Designing a nanobody against a PadR family regulator

How can a single binder suit both a charged loop and a partly nonpolar helix? That was the problem posed by this PadR family transcriptional regulator from Erysipelotrichaceae, whose basic N-terminal segment lay beside a helical surface edged with charges.

The target sequence was: MRKRTDFFRIEMLALKLLQAGDQYGYEISQEIAKRTENFFRIREGILYPVLYRLEDNGYISSEKKNTSVRQVKVYYHLEDKGREYLESLYDYYRKSVDCIDRFMEIDRKKGA

The starting nanobody, numbered sequentially along its chain, was: EVQLVESGGGLVQAGGSLRLSCVASGINIGSDMMAWYRQPPGNERDWVATIDEGRGYYADSVKGRFTVSRDNAKNTLYLQMNSLEPEDTATYYCWDADYDIWGQGTLVTVSS

In silico complex, binder last:
Amino acid sequence: MRKRTDFFRIEMLALKLLQAGDQYGYEISQEIAKRTENFFRIREGILYPVLYRLEDNGYISSEKKNTSVRQVKVYYHLEDKGREYLESLYDYYRKSVDCIDRFMEIDRKKGA
Amino acid sequence: EVQLVESGGGLVQAGGSLRLSCVASGINIGSDMMAWYRQPPGNERDWVATIDEGRGYYADSVKGRFTVSRDNAKNTLYLQMNSLEPEDTATYYCWDADYDIWGQGTLVTVSS
């Protein structure tokens, strides 16, 4: 019944969205769900710890903005170090997928 | 049956403190990523705090006032809420991210 998967790092999706422009954390969560047709439903309780760690490592930066009398939103920016990290995350993901695909091809070819 | 059951909610004056508990049954919460959310009256459910690998993460609105912790011997997640404000009034929900299960909620009302 466990539903959480770690096949790839969610940092990759968050950094990819920030590559297109600065965003609020809420927007990142919604856009991941939208672009994956709810296949990846990354709740804020998972996403914000990820964003904190990315900021701790200097991959992104943040700015607090007052959007109303009682509302402060955190606006995120992708740093150059984060752009490099995004590339490495995707390279590793591609290598992993390629390895798995080769493994599964052996099984798919047995019936021929 | 797998359940998360919250307790410890109630009426408290502004500036007061409460400790919420979330007791798990049917699963061992162990090192699961777990979170507290809250739903203010007439509003959407908001993320409050997450515990992951012994580290707590907090929404800006509660940072410095709330502390998330867990006691594995009691299979229980806690939320210590200090310096409560009327804006903290909400139904508080416990969530286990690894199993994607929620408790039924416990109501906290903070009066001025």

All the structures and binding effects here were a model's predictions, and none was measured.

At the outset, the binder's framework residues Tyr37 and Trp47 met the helix around target Gly45, while its acidic side chains paired with target Arg2, Arg4, Arg43 and Lys64. Each candidate was built from, and compared with, the best design so far, which we will call the reference.

We began with Asp32Ser + Asp100Ile, and predicted affinity decreased sharply. These aspartates, in CDR1 and CDR3, had formed salt bridges with target Arg2 and Arg43. Without them the model could not place the binder reliably, suggesting that at least one charge mattered.

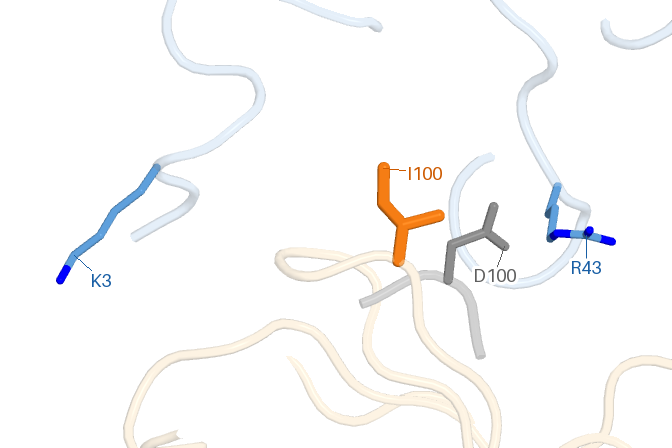
Asp100Ile near target Lys3 and Arg43, with the old side chain gray, the new one orange and target residues blue. In every panel, a dashed line is a polar contact in that particular model; the text goes by what most predictions agree on, which may be fewer bonds.

Arg55Trp + Ala59Ser, both in CDR2, left predicted affinity about level. Arg55 gave up its salt bridge with target Asp56, and the tryptophan found no lasting partner. Serine, like alanine, only brushed target Tyr52. That bridge seemed dispensable, and the reference stayed.

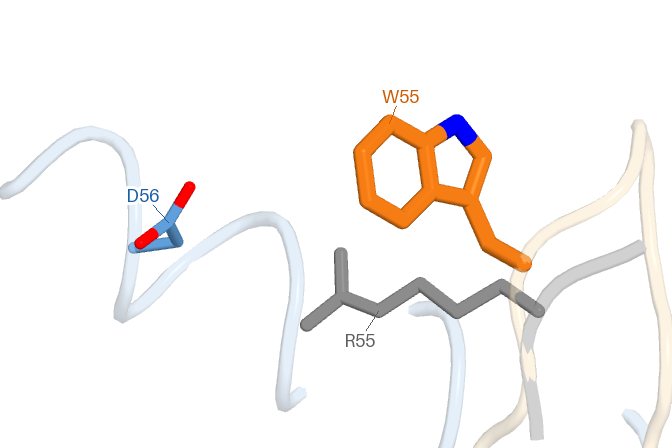
Arg55Trp beside target Asp56.

With Ala97Glu in CDR3, the prediction hardly moved. Glutamate rested against target Ile46 as alanine had, but its charge earned no salt bridge, and the swap was not kept.

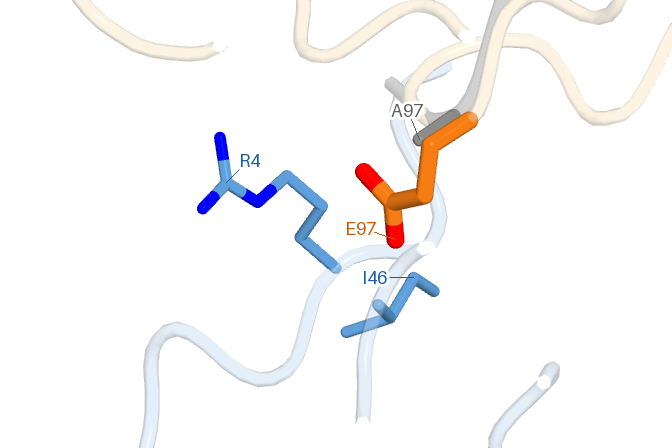
Ala97Glu with target Arg4 and Ile46.

Met33Ala, in CDR1, came out ahead in the prediction. Methionine had lain against target Ile46 and Pro49, whereas alanine merely grazed Arg4 and Ile46. Lost contacts do not explain a gain, though a smaller side chain may have eased crowding. This became the reference.

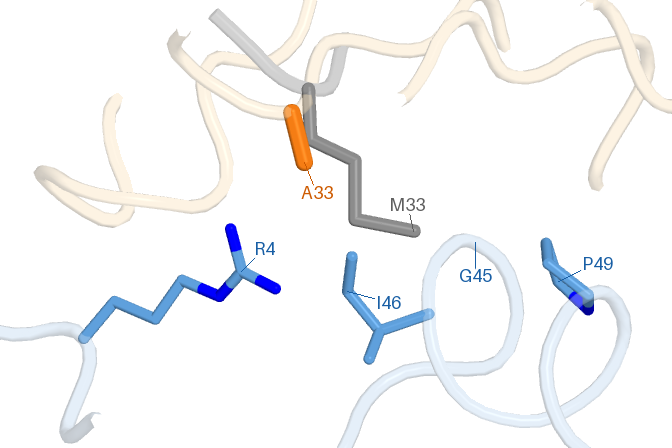
Met33Ala among target Arg4, Gly45, Ile46 and Pro49.

Tyr57Phe + Asp98Trp + Tyr99Ile was less likely to bind, by the model. Phenylalanine kept the ring contacts in CDR2 but lacked the hydroxyl that had bonded to target Arg53. In CDR3, tryptophan spread over target Met1 through Arg4, replacing salt bridges to Arg2 and Arg4 and a backbone hydrogen bond to Lys3. Ile99 found no stable contact. The added bulk apparently did not repay the lost polar bonds.

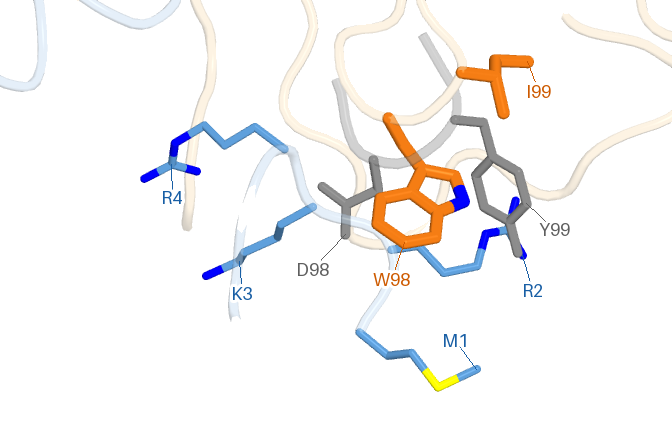
Asp98Trp and Tyr99Ile along target Met1, Arg2, Lys3 and Arg4.

Thr50Ser + Tyr57Asp + Tyr99His fell far behind in the prediction, with no dependable binding arrangement. In CDR2, Thr50 had hydrogen-bonded to the backbone of target Gly45 and touched Pro49, while Tyr57 had covered Pro49, Tyr52 and Arg53. Tyr99 had contributed little. Stripping nonpolar surface from the helix contact was a plausible cause, although no swap was isolated.

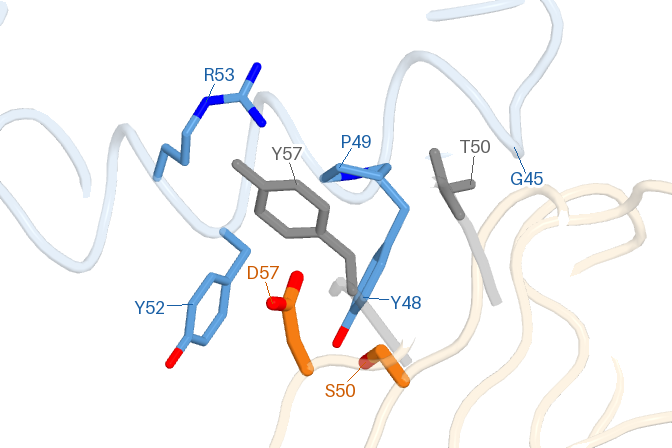
Tyr57Asp and Thr50Ser facing target Gly45, Tyr48, Pro49, Tyr52 and Arg53.

For Asp52Phe + Asp98Pro + Tyr99Ile, predicted affinity increased. The binder's Asp52, in CDR2, had scarcely reached the target, but phenylalanine settled against target Phe7. Pro98 gave up aspartate's polar bonds and, along with Ile99, leaned on target Arg2. Meanwhile the binder's Asp32 gained hydrogen bonds to target Thr5. The aromatic contact may have helped offset the losses, and all three swaps entered the reference.

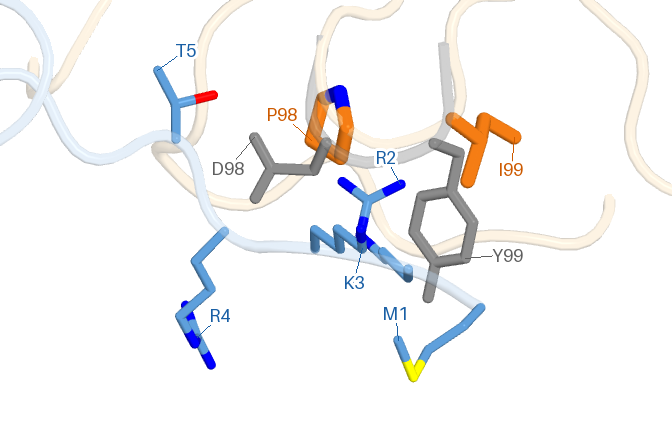
Asp98Pro and Tyr99Ile beside target Met1 through Thr5.

Phe52Thr + Pro98Tyr brought a large decrease in predicted affinity. Threonine lost the contact with target Phe7, and the binder's Asp32 let go of target Thr5. Since Tyr98 still touched target Arg2, as proline had, the missing ring at position 52 was the likelier explanation.

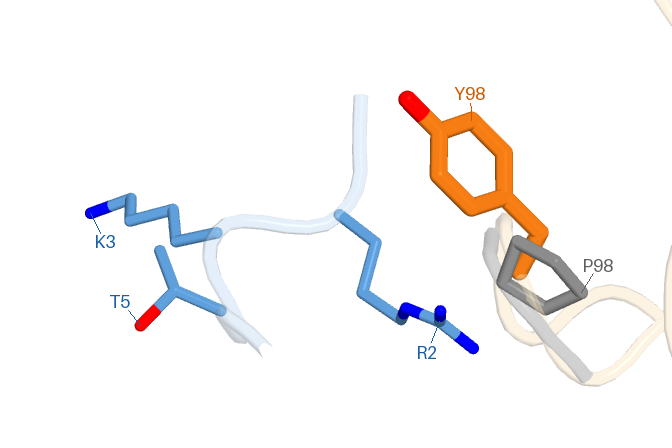
Pro98Tyr with target Arg2, Lys3 and Thr5.

Phe52Tyr + Pro98Asp made binding more likely, by the model. Tyrosine kept the contact with target Phe7, added a hydrogen bond to its backbone and touched Thr5. The restored Asp98 formed a salt bridge with target Arg4 and hydrogen bonds with Thr5 and the Lys3 backbone. CDR1 also rearranged: Asn28 and Ser31 hydrogen-bonded to target Arg2 and Arg4, respectively, and Asp32 left Thr5 for a salt bridge with Arg2. Ring packing and polar bonding now seemed to work together, and this candidate became the reference.

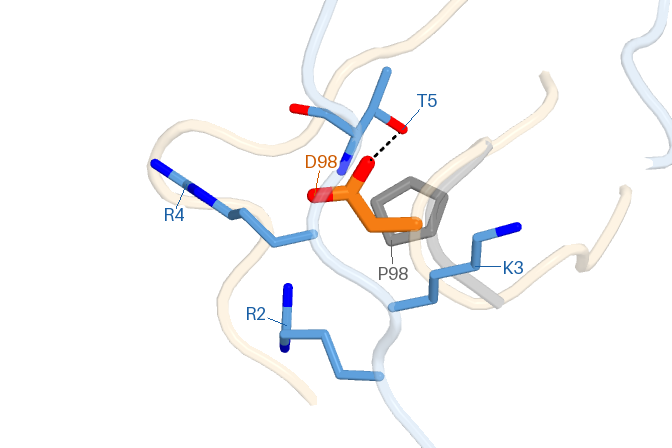
Pro98Asp against target Arg2, Lys3, Arg4 and Thr5.

With Gly30Leu + Tyr52Glu + Ala97Val, predicted affinity decreased greatly. Leu30, like glycine, had no regular partner, and Val97 added contact with target Arg4 while keeping Ile46. Glu52 abandoned target Thr5 and Phe7 for a salt bridge with Arg53, and the three CDR1 bonds disappeared. The new charge pair was apparently a poor substitute.

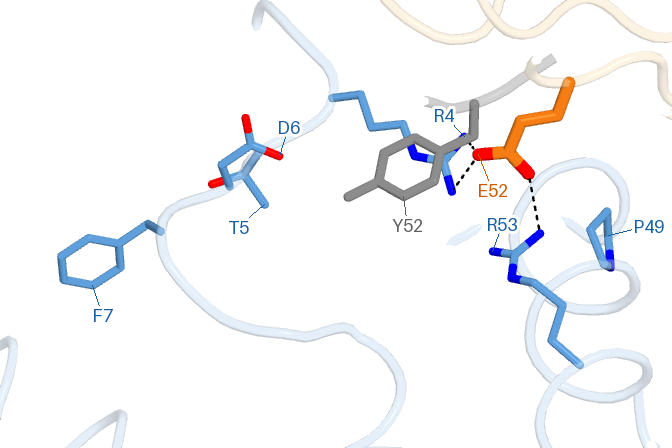
Tyr52Glu with target Arg4 through Phe7, Pro49 and Arg53.

Thr50Val alone came out far behind in the prediction. Valine has nearly the shape of threonine and still touched target Gly45 and Pro49, but it could not hydrogen-bond to the Gly45 backbone. The binder's Tyr52 picked up helix contacts, and CDR1 lost its bonds to target Arg2 and Arg4. One hydroxyl thus seemed to help position the wider interface.

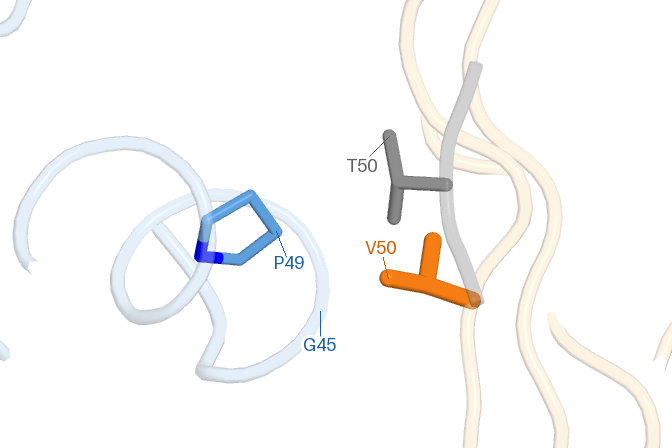
Thr50Val over target Gly45 and Pro49.

Asp32Gly + Tyr52Arg was much less likely to bind, by the model. Glycine erased the salt bridge to target Arg2. Arg52 left target Phe7 and paired with Glu11, but also came close to the like charge of Arg9, as the binder's Arg55 did with target Arg53. Both repulsion and lost contacts could have contributed.

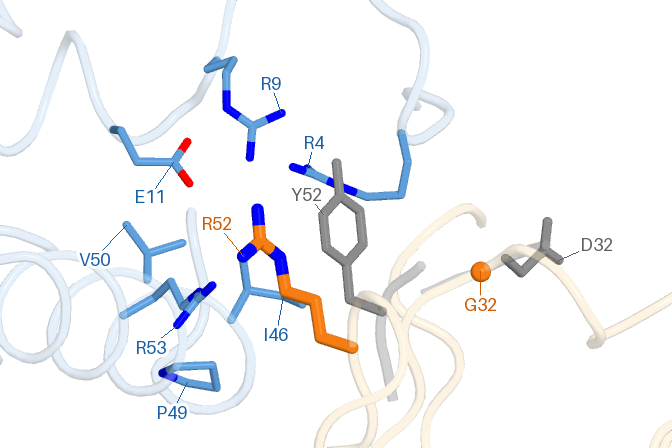
Tyr52Arg and Asp32Gly amid target Arg4, Arg9, Glu11, Ile46, Pro49 and Arg53.

Predicted affinity decreased steeply with Asn28Arg + Ser31Tyr + Thr50Arg, and the model settled on no trustworthy complex. The original residues had hydrogen-bonded to target Arg2, Arg4 and Gly45, respectively. Larger side chains may have crowded these places, and added positive charge probably suited the basic surroundings poorly.

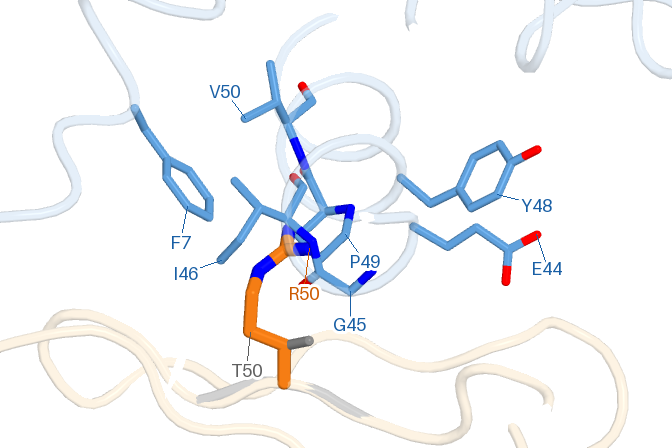
Thr50Arg, with the variant overlaid on the reference's pose, near target Phe7 and Glu44 through Val50.

Ala33Met + Tyr52Glu + Ile99Tyr finished well behind in the prediction, by a wide margin. Methionine returned to target Ile46 and Pro49 in place of alanine's contact with Thr5, and Tyr99 covered target Met1 through Lys3, where isoleucine had touched only Arg2. Yet Glu52 again traded target Phe7 for Arg53, and CDR1 again lost its bonds to Arg2 and Arg4, which hinted at a shared cause.

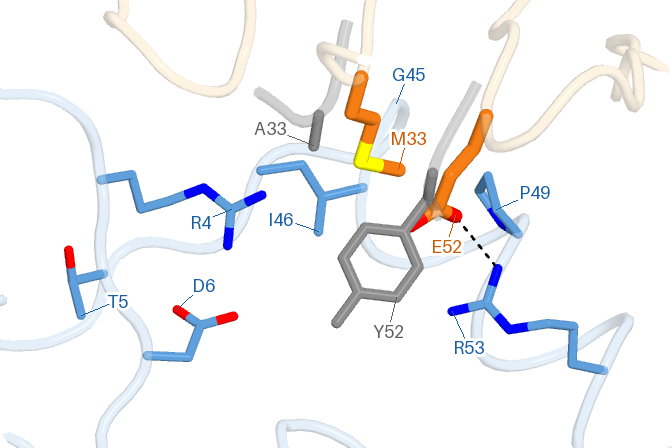
Tyr52Glu and Ala33Met near target Arg4, Thr5, Asp6, Ile46, Pro49 and Arg53.

Tyr58His made no real difference to predicted affinity. Either ring only skimmed target Tyr52, so this CDR2 position apparently had little at stake. The reference remained.

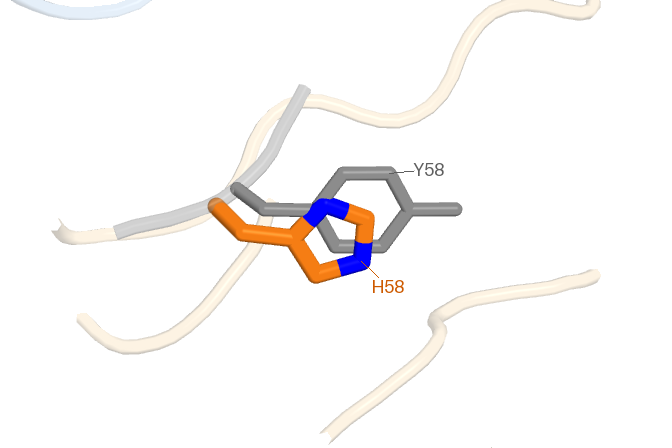
Tyr58His, with no target residue close enough to draw.

Ser31Gly came out roughly even in the prediction. Serine had hydrogen-bonded to target Arg4, and glycine did so through its backbone, which probably made the side chain unnecessary. The swap was not carried forward.

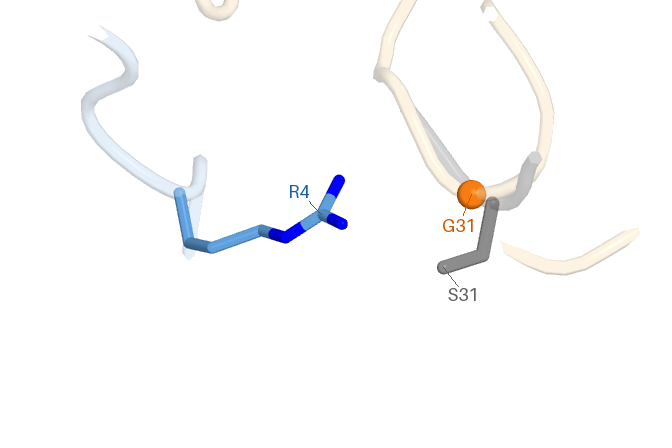
Ser31Gly next to target Arg4.

Ser31Lys + Ala33Lys was far less likely to bind, by the model. Lys31 lost the bond to target Arg4, and Lys33 lay against Ile46 instead of Thr5. The binder's Asp32 parted from target Arg2, and its Tyr52 shifted from Thr5 toward Pro49 and Arg53, losing the bond to Phe7. Two long, positive side chains presumably fitted badly beside the basic loop.

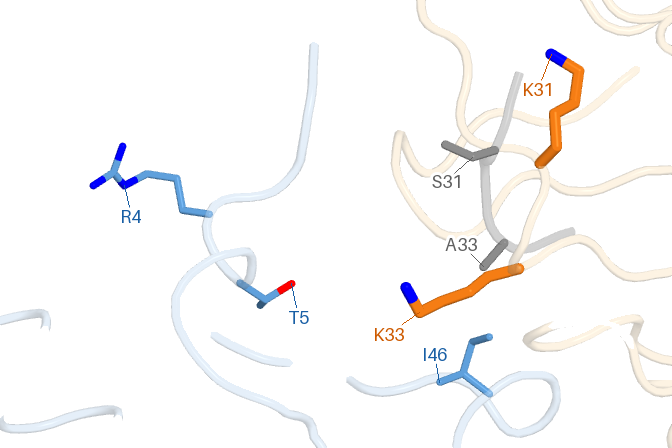
Ala33Lys and Ser31Lys with target Arg4, Thr5 and Ile46.

The best design overall was therefore the reference produced by Phe52Tyr + Pro98Asp. Its net changes from the start were Met33Ala + Asp52Tyr + Tyr99Ile. It came out far ahead of the start in the prediction, with a confidently modelled interface.

Its sequence was: EVQLVESGGGLVQAGGSLRLSCVASGINIGSDAMAWYRQPPGNERDWVATIYEGRGYYADSVKGRFTVSRDNAKNTLYLQMNSLEPEDTATYYCWDADIDIWGQGTLVTVSS

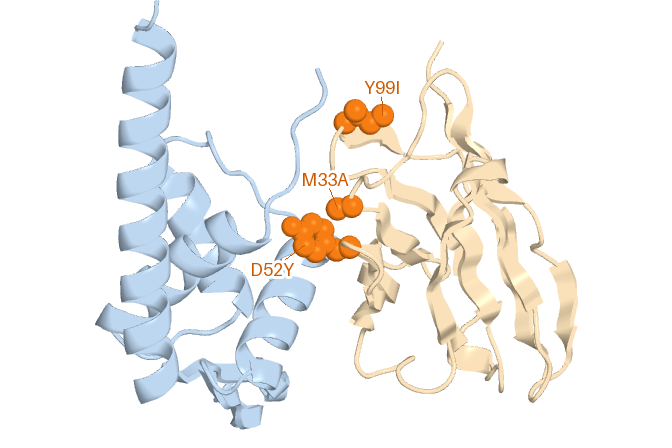
The final complex, with the target pale blue, the binder pale orange and side chains that differ from the start as orange spheres.

So what did this target want? At its basic N-terminus, the predictions favored acidic partners, with binder Asp32 and Asp98 facing target Arg2 and Arg4, while Asp100 paired with Arg43. They favored small residues at binder positions 31 and 33, and an aromatic ring at 52 against target Phe7, with tyrosine also offering a backbone bond. That ring's contribution was never isolated, nor was that of Ile99.

On the helix, the predictions favored threonine at binder position 50, with its hydroxyl on the backbone of target Gly45. Around it, binder Tyr37, Trp47, Tyr57 and Trp95 supplied aromatic packing, though only Tyr57 was varied. Positions 55, 58 and 59 appeared tolerant. The things to avoid, by the model, were added positive charge near the basic loop, bulk at position 33, a charged or small residue in place of the ring at 52, and loss of the hydroxyl at 50.